# Sequence changes in a minibinder against a lipocalin-family protein

The target was a lipocalin/cytosolic fatty-acid binding domain-containing protein.

Target sequence: MGRFASSGARRVVVLVLLGALAACNRSAPPPAQTGFRNAEALIGATSRYDAARFGGDWQVRAAFPNDANLRAVTFAPQGPTLIEHRQSCDAAGICTDRRDLWALSEEGPGRYTMRAAMGGAERAFWVLWVDEGFRTAVIGSPEGGYGWILDRQATGGEDRITAAQEILDFNGYDLSALQMRR

Starting binder sequence: MNLNEIFKVKVELDGKVRGPVALALSPNDIVYAQDADEPSVEPYPKDDPRYAIFVRALERAAQ

Backbone model:
């Protein structure tokens, strides 16, 4: 009963290498956009970011259809924690409020991973831009599954809101799907 | 002190132990609470009698 262990080791090494190459080739991304932004476009968080100044309440001035009921968000910089405030109202004017509570882990200035407080959901949260006064902000993610224009007030600031739309576009978002709330 | 961080704690309310409850304090002094197995997150503003109990639980967790 003679065995050549060295011959088996060479075959295993070759098969592993071929398998790795085949797996890499199979992972080629699809050509179609998988969210609201072009996945090949560059995206980046703002160098102006300051967590303390970003804190507090924000009104949602624009969002994509998946966030049609998102009214406002609250950012707590010392968590960091995000609260999403959602509201849907029926024709009789009876409204249902929902809140989502997210723990944030900082990956860098203005770049977070947010996780649902009781587990499950996870997504990126990047502050793509704030105006100099921290009155208007743009939120997005590399995956492009959502994006927001935020302002401290529900109305006004048209120049800043226009700039925020240009920031989303610059970061590869498809503005044709963006829903403005003014 | 990191009261804005989410902590999962047990608290005593109305003679019963409640929890785990995910708690966080907002910058506007509202406690947000989510019970395990519950989808809803409930707000407790400063004038709610449970607010001080939740804040104390957060303070203990943050030490």
């Amino acid at each position: 009963m003679g065995r050549f262990a060295s011959s088996g080791a060479r075959r295993v090494v070759v098969l592993v290498l071929l398998g790795a190459l085949a797996a890499c080739n199979r992972s080629a991304p699809p050509p179609a956009q998988t969210g609201f932004r072009n996945a090949e476009a560059l995206i980046g968080a703002t160098s102006r970011y300051d967590a303390a100044r970003f804190g507090g309440d924000w009104q949602v001035r624009a969002a994509f259809p998946n966030d049609a009921n998102l009214r406002a968000v609250t950012f707590a910089p010392q968590g960091p924690t995000l609260i999403e405030h959602r509201q849907s109202c029926d024709a009789a004017g009876i409204c249902t409020d929902r809140r989502d509570l997210w723990a944030l882990s900082e990956e860098g200035p203005g770049r977070y991973t947010m996780r649902a407080a009781m587990g499950g959901a996870e997504r990126a949260f990047w502050v793509l831009w704030v105006d100099e006064g921290f009155r208007t902000a743009v939120i997005g993610s590399p995956e492009g599954g959502y994006g927001w224009i935020l302002d401290r007030q529900a109305t006004g600031g048209e120049d800043r809101i226009t700039a925020a739309q240009e920031i989303l576009d610059f970061n590869g978002y498809d503005l044709s799907a963006l829903q403005m709330r003014r | 002190m990191n009261l804005n961080e989410i902590f999962k704690v047990k608290v005593e309310l109305d003679g019963k132990v409640r929890g785990p409850v995910a708690l966080a304090l907002s910058p506007n002094d509202i406690v947000y609470a989510q019970d395990a197995d519950e989808p809803s997150v409930e707000p407790y503003p400063k004038d709610d009698p449970r607010y001080a109990i939740f804040v104390r639980a957060l303070e203990r967790a943050a030490q």

Every binding outcome here was computed from a predicted structure, and nothing was measured.

## 1. A to V at position 24

The first mutant changed A to V at position 24 and was predicted to weaken binding. A24, on the binder's fourth strand, only grazed the target's T81 and L101. Valine adds two methyl groups that might have reached further toward them, but the mutant could not be placed reliably on the target, so the contacts did not explain the loss. The starting design remained the parent sequence.

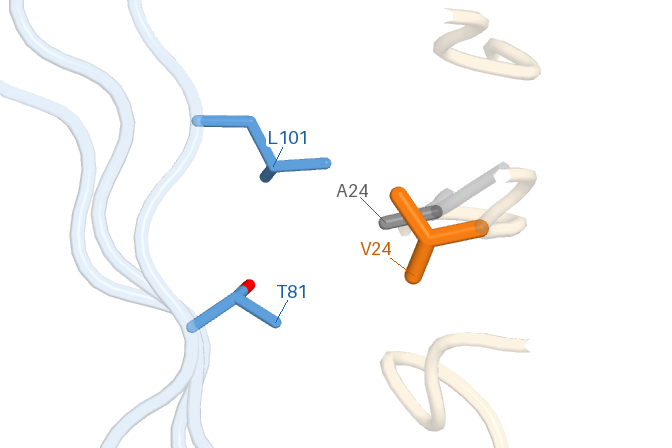
A to V at position 24 beside target T81 and L101, with the old side chain in gray, the new one in orange and the target's residues in blue. These views use one predicted model apiece and draw its polar contacts as dashes; the description keeps to bonds found in a majority of the models.

## 2. F to R at position 7

Changing F to R at position 7 was predicted to strengthen binding greatly. This position lies on the binder's first strand, and neither residue made a consistent contact with the target. A new contact appeared elsewhere, between binder P27 and target T74, but hardly accounted for so large a gain. Trading a hydrophobic ring for a charged side chain may have favored the binder's fold or orientation indirectly. R7 was carried forward.

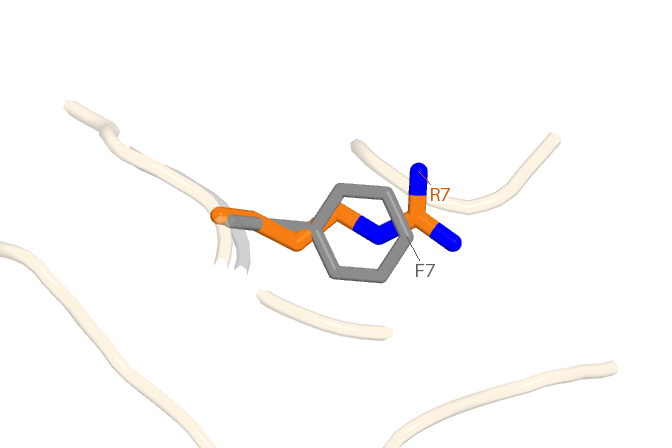
F to R at position 7, with no target residue near enough to be drawn.

## 3. I to P at position 6

A change from I to P at position 6 was predicted to weaken binding severely. In the parent sequence, I6 reached from a loop to nestle against the target's T81, L101, W102, A103 and A117, a largely nonpolar patch well suited to a branched hydrocarbon. With proline, no dependable bound arrangement emerged. Proline has less reach, restricts the backbone and lacks an amide hydrogen, any of which could have spoiled the fit. I6 stayed.

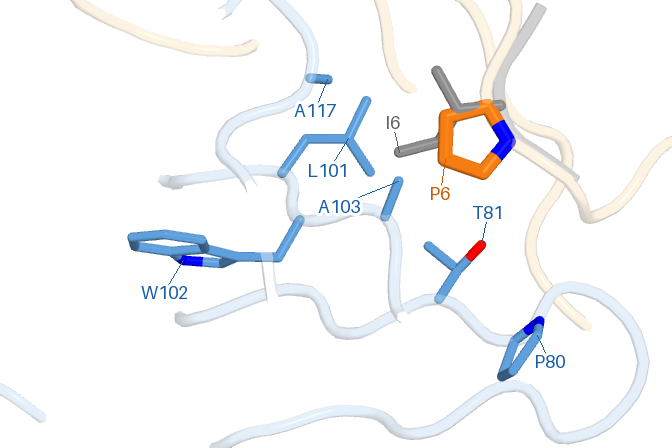
I to P at position 6, shown with target P80, T81, L101, W102, A103 and A117.

## 4. E to P at position 5 and V to P at position 41

This mutant combined E to P at position 5 with V to P at position 41, and predicted binding was much weaker. Both positions are in binder loops. E5 had rested against target G79, while V41 had lain along target R99, D100 and L101 and hydrogen bonded to R99 through its own backbone. The mutant's placement was too uncertain to show what became of these contacts, and neither change could be blamed individually. The pair was not kept.

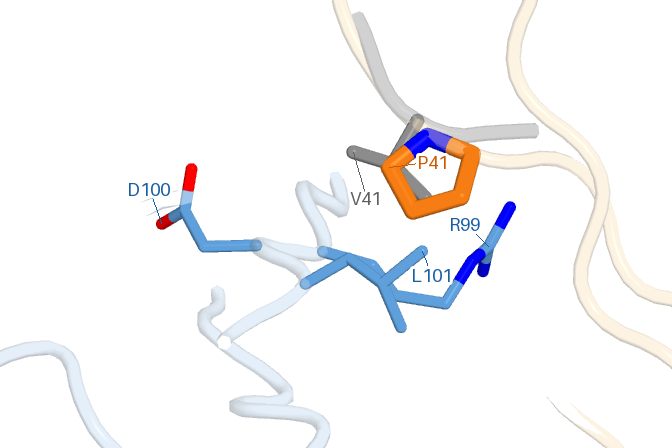
V to P at position 41 next to target R99, D100 and L101.

## 5. N to D at position 4 and E to D at position 5

Together, N to D at position 4 and E to D at position 5 were predicted to weaken binding sharply. Binder N4 had sat against target A76 and Q78, with a hydrogen bond from its backbone to target T81, and E5 had touched target G79. Neither aspartate held a lasting contact.

The binder shifted, so that its N2 lost target Q78, its P27 traded target T74 for G55 and G56, and its A24 settled against target T81. The added negative charge or the shorter side chain at position 5 may have unseated the N-terminal loop. The parent sequence was retained.

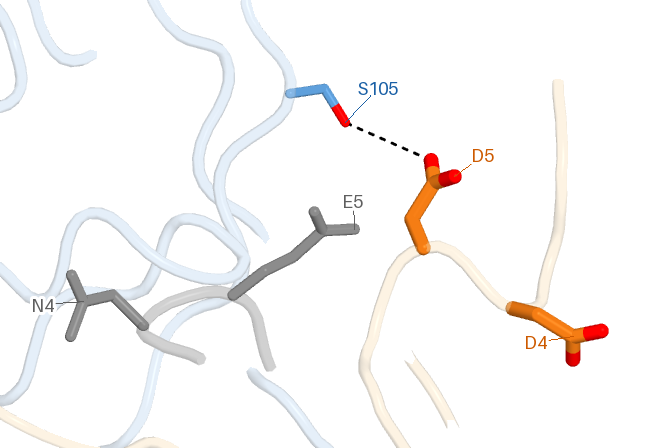
N to D at position 4 and E to D at position 5, with target S105 drawn and the old binder laid onto the new pose.

## 6. I to S at position 6

The change from I to S at position 6 was predicted to weaken binding greatly. Serine kept none of isoleucine's contacts with the patch around target L101, W102 and A103, probably because a small polar side chain covers such a surface poorly. The binder moved: its N2 left target Q78, its N4 left target A76 for R115 and the backbone of A116, and its L3 met target S105. These replacements evidently did not compensate, and the change was dropped.

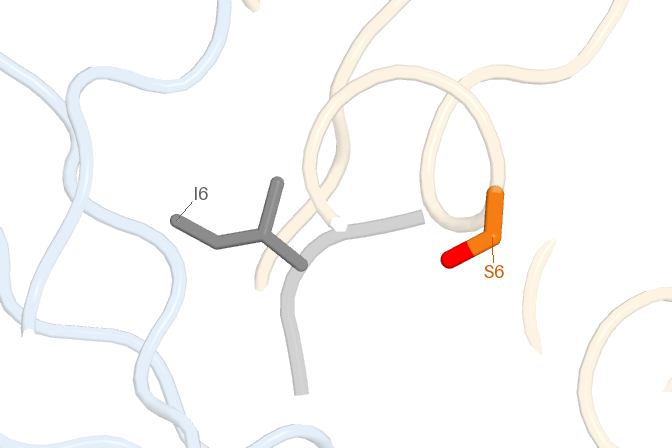
I to S at position 6, with the old binder overlaid on the new pose and no target residue close enough to draw.

## 7. A to V at position 24

Made in the parent sequence that now carried R7, A to V at position 24 was predicted to strengthen binding. Where alanine had only brushed target T81 and L101, valine sat firmly against both. Binder A22 also gained contact with target M118, and binder Y32 with target L101, although binder V41 lost target D100 and binder E42 lost a salt bridge to target R99.

Valine suits a strand, and its extra bulk plausibly filled a gap beside the patch used by binder I6. That could not be the whole explanation, since the same change had hurt in mutant 1. The backgrounds differed only at position 7, so the benefit appeared to depend on R7. V24 joined the parent sequence.

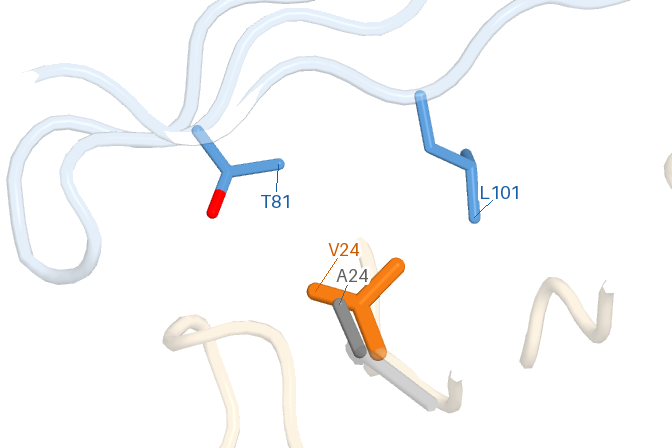
A to V at position 24, drawn with target T81 and L101.

## 8. N to E at position 4 and A to L at position 22

The pairing of N to E at position 4 with A to L at position 22 was predicted to weaken binding by a wide margin. Glutamate lost the hold that N4 had on target A76, Q78 and T81. On the binder's fourth strand, A22 had touched target M118, whereas the larger leucine merely skimmed target A117.

The binder changed position, regaining contact between its V41 and target D100 but separating its N2 from target Q78 and its I6 from target L101. Either the charge in the loop or the bulk on the strand could have been responsible. Neither change was kept.

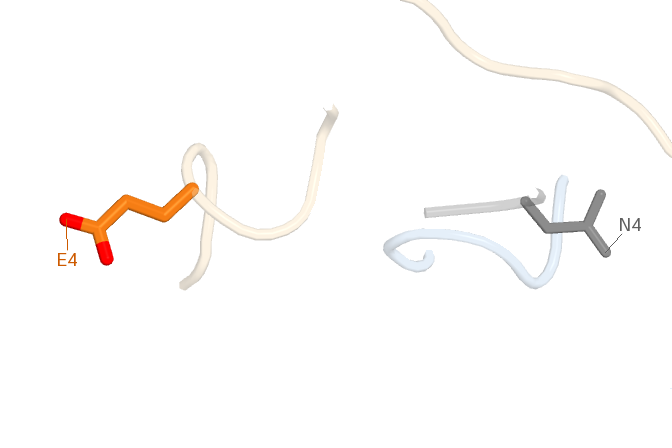
N to E at position 4, with the old binder superimposed on the new pose and no target residue within drawing range.

## 9. N to Q at position 2 and V to L at position 41

With N to Q at position 2 and V to L at position 41, binding was predicted to be far weaker. Binder N2 had leaned on target Q78 and hydrogen bonded to its backbone, and binder V41 had engaged target R99 and L101. Each change preserved the side chain's chemistry while adding a carbon, so one or both sites may have had little room for extra length. No trustworthy complex was obtained to confirm this, and the parent sequence stood.

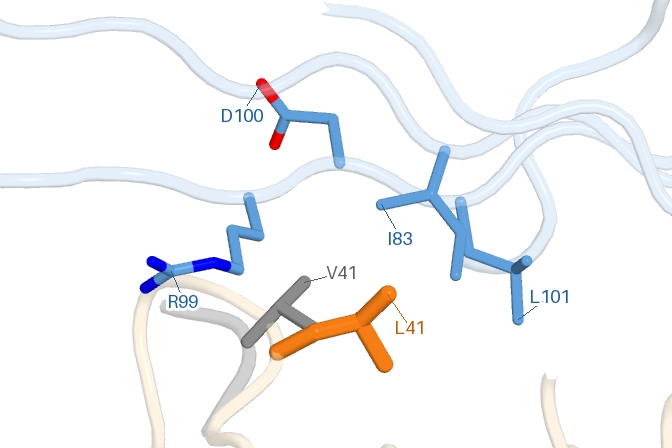
V to L at position 41 among target I83, R99, D100 and L101.

## 10. I to P at position 6

Repeated with V24 present, I to P at position 6 was again predicted to weaken binding severely. Isoleucine had still covered target T81, L101, W102, A103 and A117, and the proline mutant had no well-defined place on the target. The added contact from binder V24 to part of that patch apparently could not stand in for I6, which was retained.

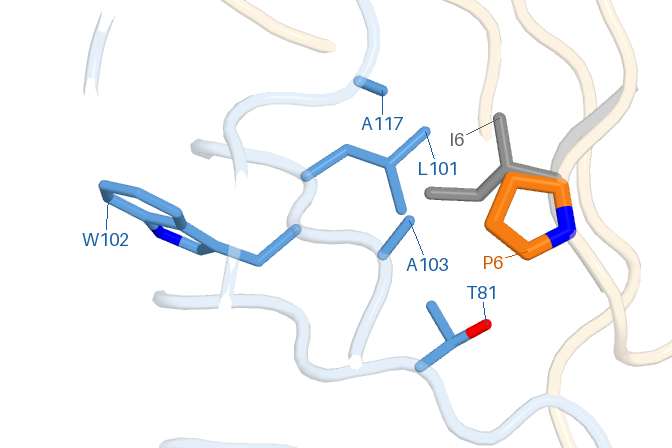
I to P at position 6 beside target T81, L101, W102, A103 and A117.

## 11. V to P at position 41

On its own, V to P at position 41 left predicted binding about the same. Proline preserved valine's contacts with target R99 and L101, including the backbone hydrogen bond to R99. This is chemically reasonable, as proline is similar in size and its carbonyl can still accept a hydrogen bond.

Binder S40 gained contact with target R98 and a hydrogen bond to the backbone of target R99, while binder K8 and A22 both lost target M118. Gains and losses may have cancelled, and the parent sequence kept V41.

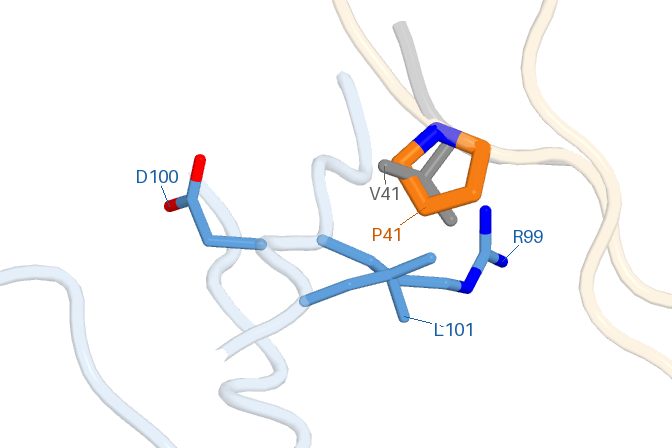
V to P at position 41, shown with target R99, D100 and L101.

## 12. N to D at positions 2 and 4

Changing N to D at both position 2 and position 4 was predicted to weaken binding greatly. D2 lost the hydrogen bond to the backbone of target Q78 and scarcely reached that residue. D4, however, kept asparagine's contacts and added hydrogen bonds to the backbone of target Q78 and G79. Further away, binder V41 engaged target R99 and D100 more fully, but binder I6, K8 and P27 lost contact with target W102, M118 and T74, respectively.

Extra hydrogen bonds thus did not guarantee a gain. Losing the amide donor at position 2 or placing two more negative charges in one loop may have cost more. Both changes were discarded.

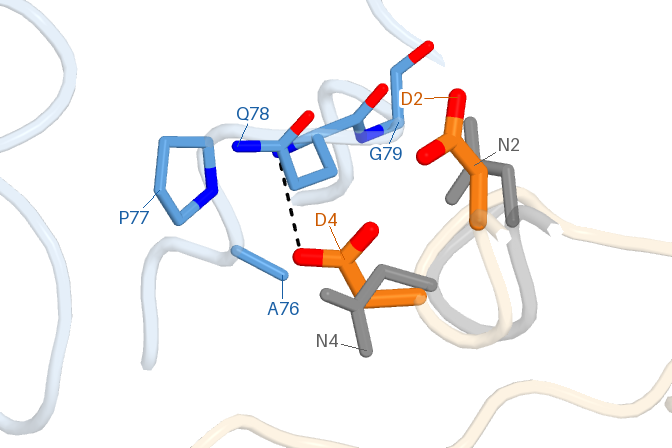
N to D at positions 2 and 4 alongside target A76, P77, Q78 and G79.

## 13. I to T at position 6

The mutant with I to T at position 6 was predicted to bind much more weakly. Threonine branches like isoleucine but is shorter and carries a hydroxyl, and it gave no reliable binding arrangement. Branching alone therefore seemed insufficient for the patch around target L101, W102 and A103, which probably needed isoleucine's nonpolar bulk. The parent sequence was unchanged.

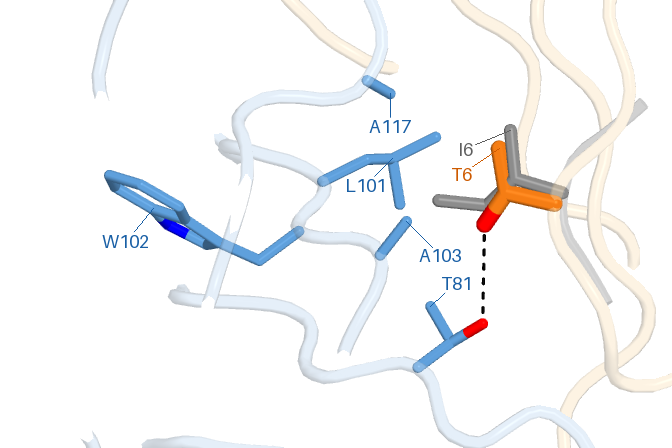
I to T at position 6 with target T81, L101, W102, A103 and A117.

## 14. E to P at position 5 and V to P at position 41

In the parent sequence containing V24, E to P at position 5 plus V to P at position 41 was predicted to strengthen binding. E5 had been only in glancing contact with target G79 and T81, whereas P5 rested squarely on G79. As in mutant 11, P41 preserved valine's contacts, binder S40 hydrogen bonded to the backbone of target R99, and binder K8 and A22 lost target M118.

Because P41 alone had been neutral, adding P5 made the difference, perhaps by stiffening the loop between N4 and I6 or removing a charge, though P5 was never tested without P41. The same pair had been very damaging in mutant 4, which lacked only V24, so any such benefit seemed to require that valine. Both prolines were carried forward.

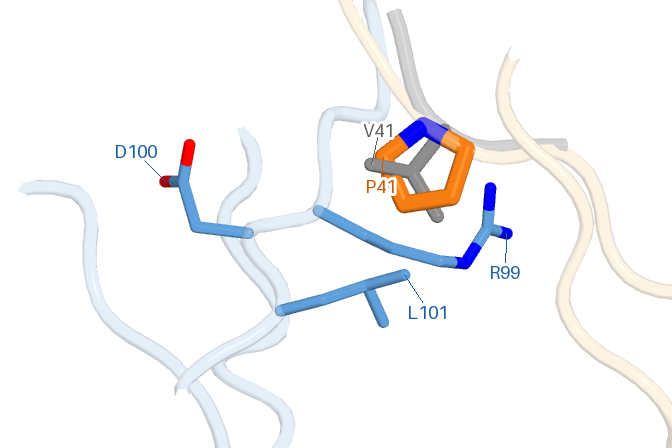
V to P at position 41 beside target R99, D100 and L101.

## 15. S to R at position 40 and P to Y at position 41

For S to R at position 40 combined with P to Y at position 41, a large weakening of binding was predicted. Binder S40 and P41 had fitted closely along target R98, R99 and L101, each with a hydrogen bond to R99. The mutant could not be positioned with any certainty. Both new side chains are much larger, and R40 would bring positive charge near two target arginines, so crowding and repulsion were plausible causes. The parent sequence kept S40 and P41.

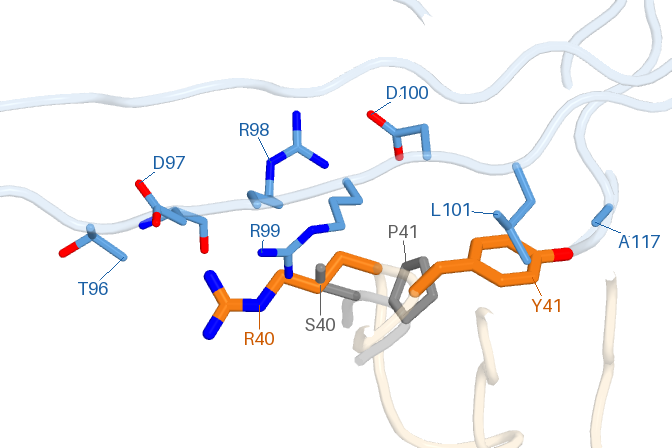
S to R at position 40 and P to Y at position 41, with the mutant laid onto the earlier design's pose beside target T96, D97, R98, R99, D100, L101 and A117.

## 16. I to V at position 6 and Q to M at position 34

Combining I to V at position 6 with Q to M at position 34 was predicted to weaken binding sharply. Valine, one carbon smaller, kept target L101 and A103 but lost T81, W102 and A117. On the binder's fifth strand, methionine extended glutamine's contact with target M118 to L101 and A117.

The binder also shifted, taking its N2 away from target Q78 and its N4 away from target A76, while its P27 met target G55, G56 and P77. The loss was consistent with the other changes at position 6, although M34 could have contributed. Neither change was adopted.

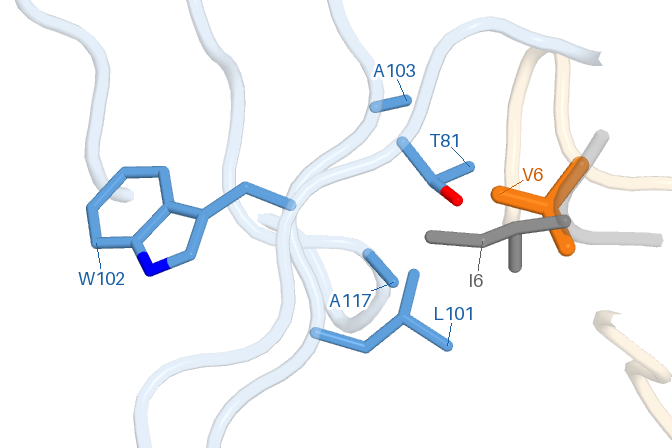
I to V at position 6, shown with target T81, L101, W102, A103 and A117.

## The resulting design

The best design was mutant 14, which was predicted to bind far more strongly than the start and had a confidently modelled interface. It carried E to P at position 5, F to R at position 7, A to V at position 24 and V to P at position 41.

Final binder sequence: MNLNPIRKVKVELDGKVRGPVALVLSPNDIVYAQDADEPSPEPYPKDDPRYAIFVRALERAAQ

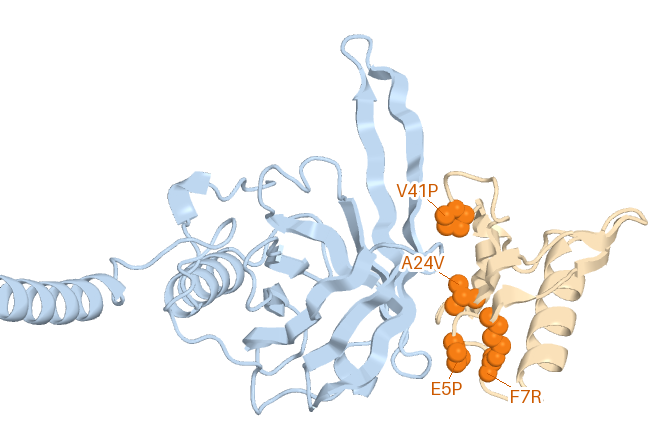
The whole final complex, with the target in pale blue, the binder in pale orange and the side chains that differ from the start as orange spheres.

## What the predictions favored for this target

The clearest preference was for isoleucine at binder position 6, covering target T81, L101, W102, A103 and A117. In the same loop, the predictions favored neutral asparagines at positions 2 and 4 against the target's A76 to T81 segment. Arginine was favored at position 7 despite making no steady contact. With it in place, valine was preferred at position 24, and with that valine present, so were the paired prolines at positions 5 and 41.

Along target R98, R99 and L101, the favored binder residues were compact: serine at position 40 and valine or proline at position 41. The rest of the interface paired binder K8 with the backbone of target A117, P27 with target T74 and A76, N28 with target D57, Y32 with target I83, H85 and R99, Q34 with target M118, and P43 with target R99. None of those six was varied alone, so their requirements remained open.

The predictions argued against smaller, polar or proline residues at position 6. With less certainty, since those changes came in pairs, they also disfavored acidic residues at positions 2 and 4 and bulkier ones at positions 22, 40 and 41. They supported retesting a rejected change once the parent sequence had improved, because its effect could reverse.